Student: Replication factor C subunit 1 from Drosophila melanogaster poses a mixed chemical problem: this site on its BRCT domain sets greasy side chains and exposed loop backbone among many charges. How does an antibody Fv match all three?

The target is: GSPDCLSGLTFVVTGVLESMEREEAESVIKEYGGKVMTVVGKKLKYLVVGEEAGPKKLAVAEELNIPILSEDGLFDLIREKSGIAKQVKEE

The starting antibody is: VH: QVQLVQSGAEVKKPGSSVKVSCKASGYNFDDSVISWVRQAPGQGLEWIGGINVYVNFANYNAKFQGRVTITVDKSTTTAYMELSSLRSEDTAVYFCARIDADSEKNAMDVWGQGTTVTVSS VL: DIQMTQSPSSLSASVGDRVTITCKASQSISDNLAWYQQKPGKAPKFLIYAASTLESGVPDRFSGSGSGTDFTLTISSLQPEDFATYFCQQHKDEPATFGQGTKLEIK

Tutor: We can compare variants, each made from the running best. All structures and binding effects here are computed predictions, with no experimental measurement behind them. Numbering runs sequentially along each chain, without an antibody scheme.

Student: Light-chain D31 forms a salt bridge with target K30. What does D31E do?

Tutor: It ranks about the same, so the start remains the running best. The longer glutamate only grazes target K30, which suggests that this bridge matters little.

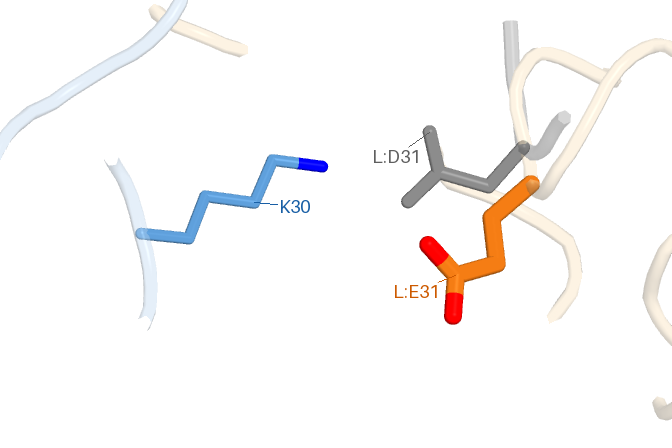
Light-chain D31E beside target K30, with the old side chain gray, the new one orange and the target blue. Dashes in these pictures mark polar contacts in a single prediction; the description keeps to bonds found in a majority of the models.

Student: Heavy-chain E104 pairs with target K35. What if E104D shortens it?

Tutor: That is predicted to be harmless, but brings no gain and is not kept. Aspartate retains the charge while merely brushing target K35, V36 and M37.

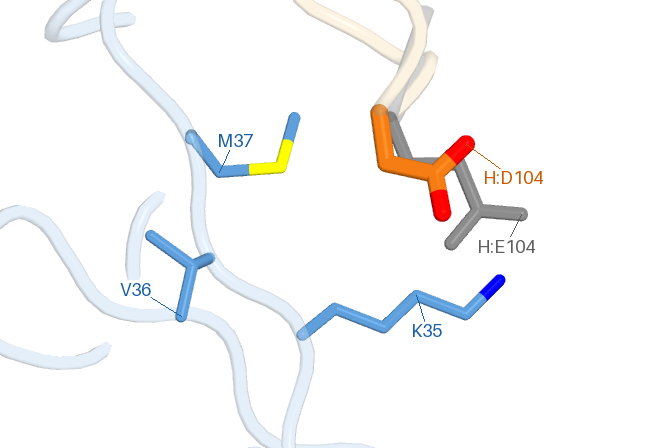
Heavy-chain E104D with target K35, V36 and M37.

Student: And heavy-chain E104I, which removes the charge facing target K35?

Tutor: It ranks worse. Its pose cannot be modelled with confidence, so contacts offer no explanation. Since either acid serves, this position may prefer a polar side chain to a greasy one.

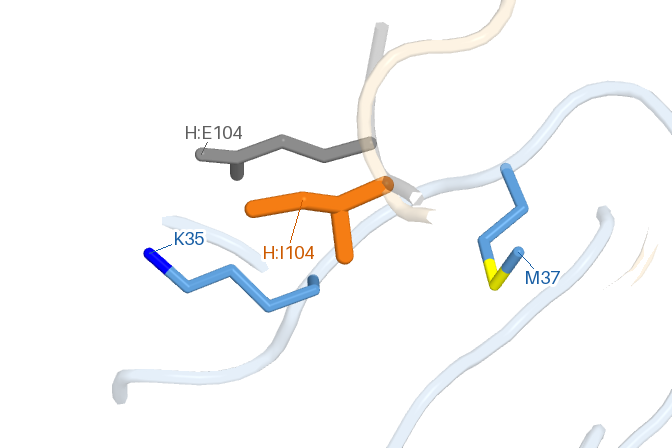
Heavy-chain E104I with target K35 and M37.

Student: Heavy-chain N52 hydrogen-bonds to the backbone of target V40. How does N52Y fare?

Tutor: It ranks far better and becomes the running best. Tyrosine rests against target V60. Nearby, heavy-chain Y54 now contacts target V40 and bonds to its backbone, and heavy-chain D30 gains a salt bridge to target K42, although heavy-chain V33 leaves target V39. The ring probably covers a hydrophobic patch while helping its neighbours settle against the target loop.

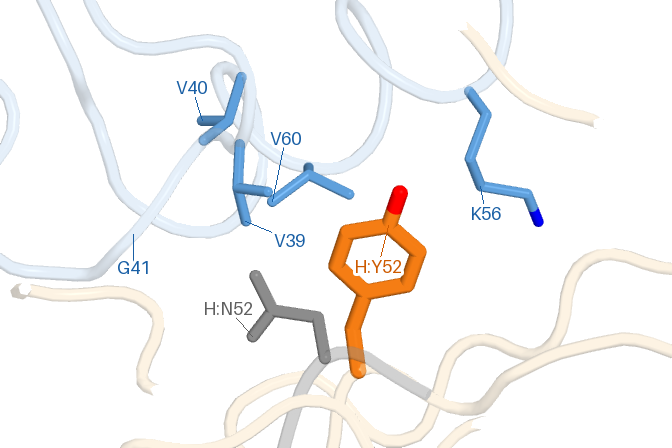
Heavy-chain N52Y with target V39, V40, G41, K56 and V60.

Student: Heavy-chain D102 lies against target K43 and bonds to its backbone. What about D102P?

Tutor: This step underperforms badly in silico. Proline makes only glancing contact with target M37, and the bridge from light-chain D31 to target K30 also goes. Proline's side chain cannot hydrogen-bond, and its rigid ring may distort CDR-H3.

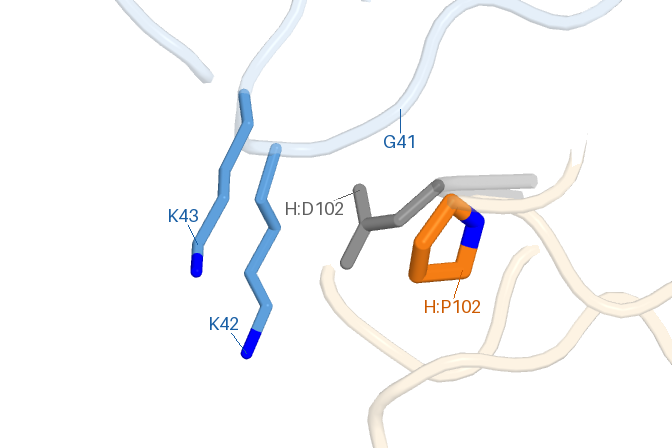
Heavy-chain D102P with target G41, K42 and K43.

Student: Heavy-chain N106 touches target M37 and V39, bonding to the backbone of target T38 and V39 and to the threonine's side chain. What happens with N106Q?

Tutor: It outperforms the running best in silico and is carried forward. Glutamine keeps the packing and backbone bonds but drops the side-chain bond. Heavy-chain D102 now meets target G41 and light-chain K92 pairs with target E26, while heavy-chain E104 loses its bridge. The extra reach may let the surrounding loops sit more comfortably.

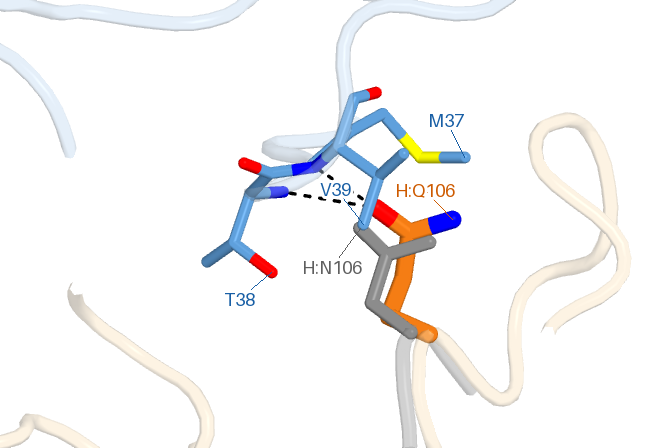
Heavy-chain N106Q with target M37, T38 and V39.

Student: Heavy-chain A101 only skims target M37, V39 and G41. What does A101Y bring?

Tutor: A far worse ranking. Tyrosine presses against target V39, V40 and G41, but heavy-chain Y54 loses its hold on target V40, and heavy-chain D30 its bridge to target K42. The new ring seems to crowd out more valuable interactions.

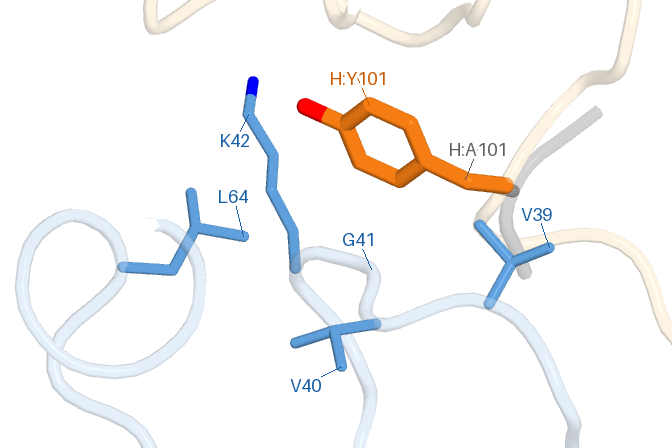
Heavy-chain A101Y with target V39, V40, G41, K42 and L64.

Student: Light-chain N32 sits against target T38. How about N32L?

Tutor: The mutation is predicted to be harmful. Leucine still touches target T38, but heavy-chain D102 loses contacts with target G41 and K42, and light-chain S30 its bond to target E26. A branched hydrophobic group here may shift how both chains sit.

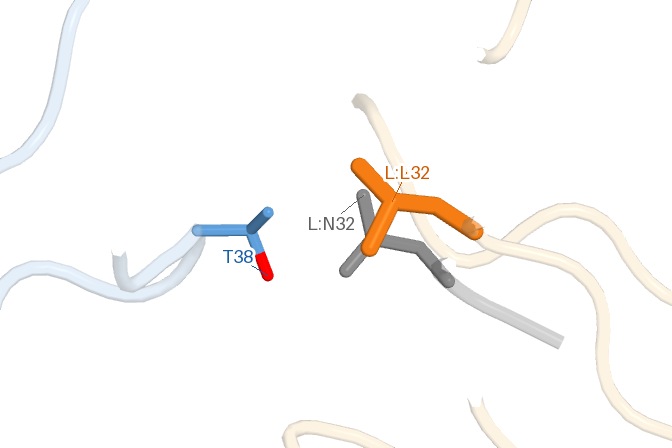
Light-chain N32L with target T38.

Student: Heavy-chain Y52 covers target V60. What if Y52E puts an acid there?

Tutor: It ranks worse. Glutamate still reaches target V60, and salt bridges form elsewhere, but the links from heavy-chain Y54 to target V40 and the bridge from heavy-chain D30 to target K42 disappear. A charge is probably a poor partner for valine, since burying it means shedding water.

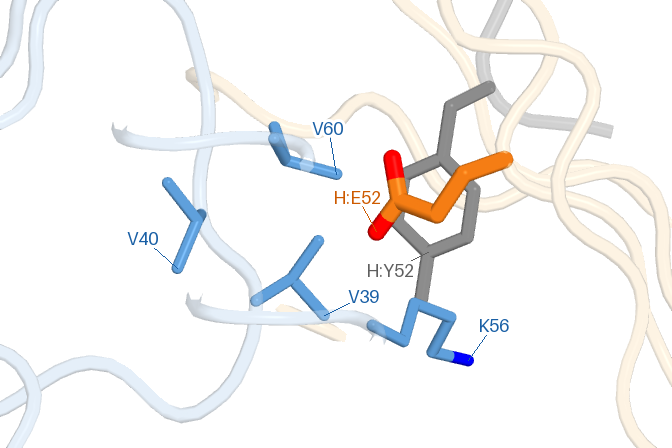
Heavy-chain Y52E with target V39, V40, K56 and V60.

Student: Heavy-chain D30 holds target K42 through a salt bridge and a hydrogen bond from its own backbone. What follows from D30L?

Tutor: The variant underperforms in silico. Leucine finds no lasting contact, and heavy-chain Y54 comes away from target V40 and G41. The aspartate may therefore help hold this whole target loop against the antibody.

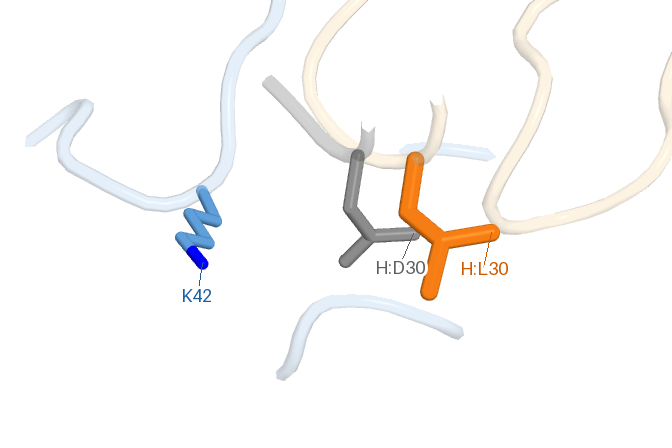
Heavy-chain D30L with target K42.

Student: Back at light-chain N32, next to target T38, what does N32S do?

Tutor: The ranking hardly moves, and asparagine stays. Serine scarcely reaches target T38, so that contact looks dispensable. Leucine's trouble more likely came from its bulk or greasiness.

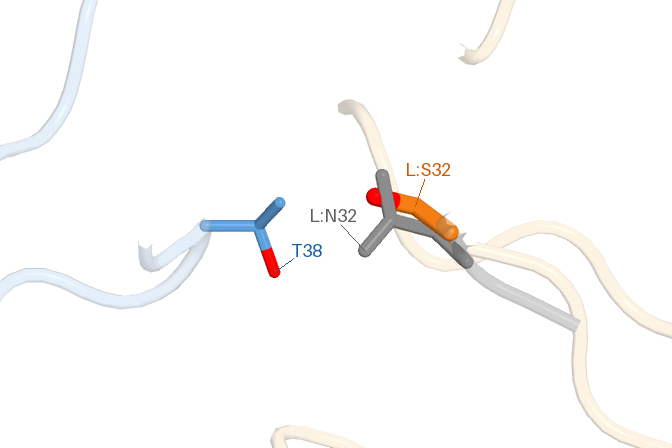
Light-chain N32S with target T38.

Student: And heavy-chain Y52M, replacing the ring on target V60 with a flexible chain?

Tutor: It is predicted to be harmless, ranking about level, so tyrosine is retained. Methionine also lies on target V60. Heavy-chain N59 gains a bond to target K56, while light-chain D93 loses a bridge to target K57. Set beside asparagine and glutamate, this suggests that the position needs hydrophobic bulk, aromatic or otherwise.

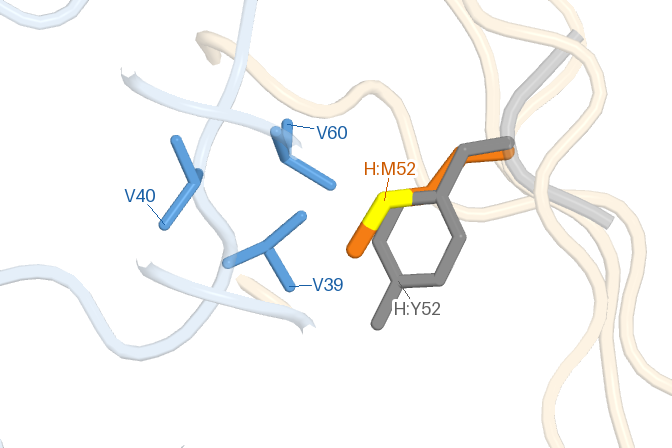
Heavy-chain Y52M with target V39, V40 and V60.

Student: Light-chain S30 hydrogen-bonds to target E26. How does S30K compare?

Tutor: It ranks worse. Lysine lies along target E23 and bonds to target S27, but brings its positive charge close to target K30. Light-chain K92 also loses its bridge to target E26. Repulsion and that loss plausibly outweigh the new contacts.

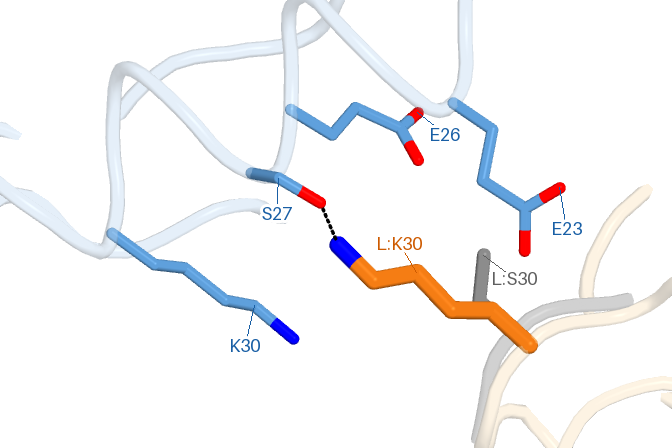
Light-chain S30K with target E23, E26, S27 and K30.

Student: Light-chain S28 hydrogen-bonds to target E23. What about S28Q?

Tutor: This step is neutral in silico and is not kept. Glutamine trades the hydrogen bond for packing against the same residue, apparently an even exchange.

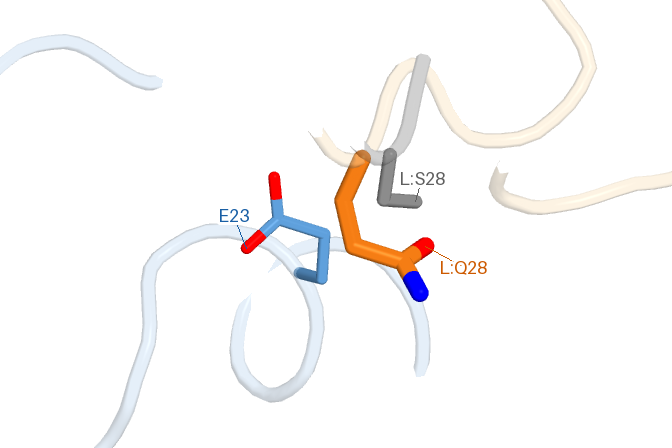
Light-chain S28Q with target E23.

Student: Heavy-chain D102 now touches target G41 and K43 and bonds to the backbone of target K42 and K43. What does D102W do?

Tutor: It is predicted to be very harmful. Tryptophan leans on both lysines but makes neither backbone bond. Together with proline, it suggests that what counts here is a compact group accepting hydrogen bonds from the target backbone.

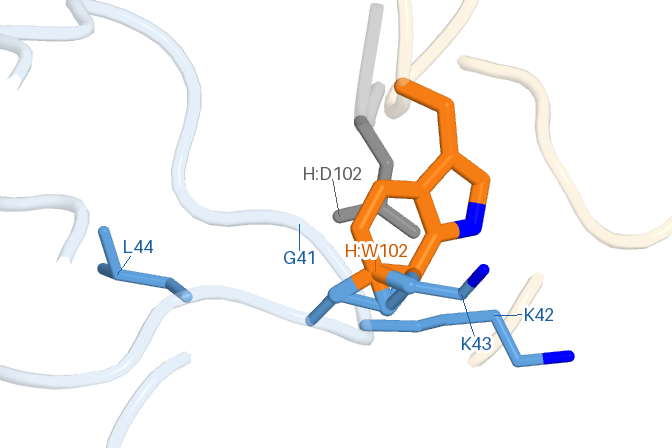
Heavy-chain D102W with target G41, K42, K43 and L44.

Student: Heavy-chain Y54 bonds to the backbone of target V40 and contacts target V40, G41, K42 and L64. How does Y54E fare?

Tutor: It underperforms in silico. Glutamate bridges to target K42 and still touches target L64, but the backbone bond and remaining packing go. Heavy-chain D30 also loses its bridge to that lysine, so the design seems to give up a well-fitted ring just to swap one charge pair for another.

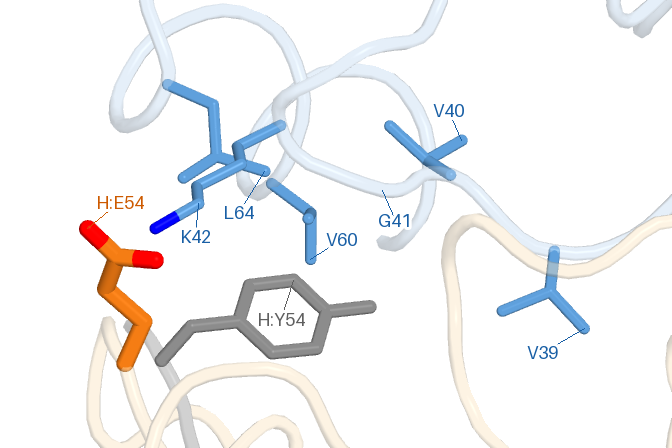
Heavy-chain Y54E with target V40, G41, K42 and L64 among the residues drawn.

Student: Heavy-chain V53 has no persistent contact with the target. What happens with V53L?

Tutor: It ranks far worse. Leucine does not engage the target either, yet heavy-chain Y52 leaves target V60 and heavy-chain D30 loses its bridge to target K42. The effect looks indirect: valine may support the shape of CDR-H2 and the loop beside it.

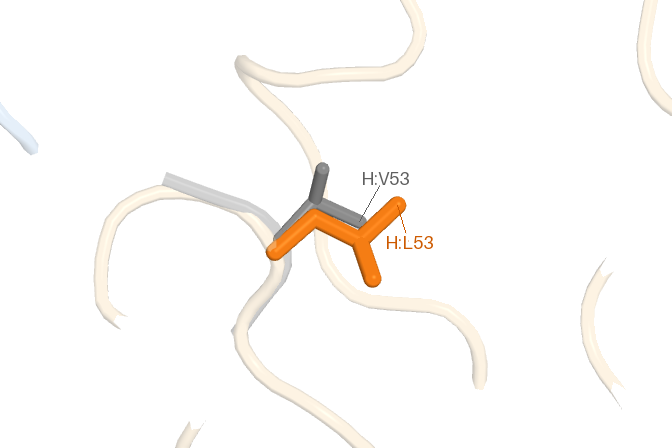
Heavy-chain V53L, with no target residue near enough to draw.

Student: Light-chain K92 pairs with target E26 and lies against target R22 despite their like charges. What about K92R?

Tutor: The mutation is predicted to be helpful and joins the running best. Arginine keeps those contacts, like charge included, and its backbone gains a hydrogen bond to target K57. Light-chain S30 trades its bond to target E26 for contact with target E23. Arginine's flat, spread-out charge may fit better between an acid and another arginine.

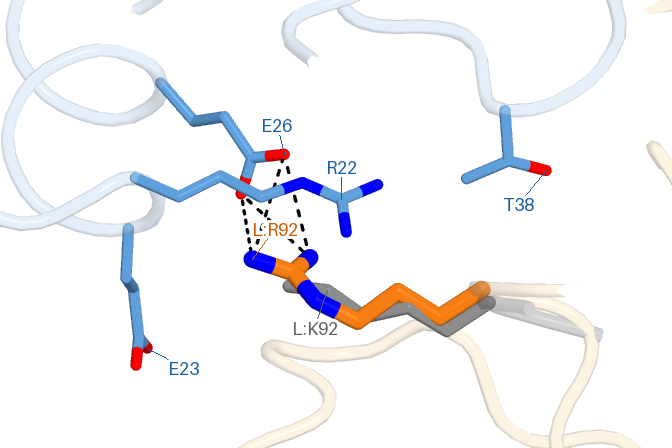
Light-chain K92R with target R22, E23, E26 and T38.

Student: Which design ranks highest overall?

Tutor: The one with heavy-chain N52Y/N106Q and light-chain K92R. It ranks far better than the start, and its interface is predicted with confidence.

Its sequence is: VH: QVQLVQSGAEVKKPGSSVKVSCKASGYNFDDSVISWVRQAPGQGLEWIGGIYVYVNFANYNAKFQGRVTITVDKSTTTAYMELSSLRSEDTAVYFCARIDADSEKQAMDVWGQGTTVTVSS VL: DIQMTQSPSSLSASVGDRVTITCKASQSISDNLAWYQQKPGKAPKFLIYAASTLESGVPDRFSGSGSGTDFTLTISSLQPEDFATYFCQQHRDEPATFGQGTKLEIK

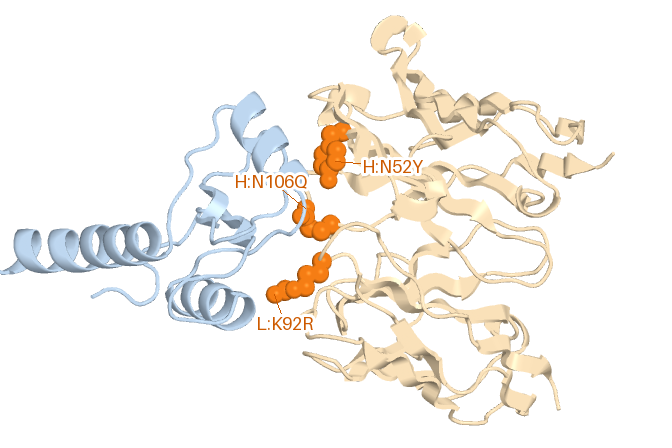
The whole final complex, with the target pale blue, the binder pale orange and side chains that differ from the start as orange spheres.

Student: So what does this target want from a binder?

Tutor: The predictions favor hydrophobic cover over target V60 and L64: tyrosine or methionine at heavy-chain position 52, and heavy-chain Y54, which also bonds to target backbone. Heavy-chain V55 and F57 add to that cover, though neither is varied here. Along the target loop from T38 to K43, they favor side chains that hydrogen-bond to backbone, namely heavy-chain D102 and Q106. Among the charges, they favor heavy-chain D30 facing target K42, an acid at heavy-chain position 104, and light-chain R92 facing target E26. Light-chain positions 28, 31 and 32 tolerate the polar swaps tried.

They disfavor acids at heavy-chain positions 52 and 54, lysine at light-chain position 30, and nonpolar replacements at heavy-chain positions 30, 102 and 104 or light-chain position 32. They also favor leaving heavy-chain V53 and A101 as they are: both touch the target little or not at all, yet enlarging either is predicted to cost their neighbours important contacts.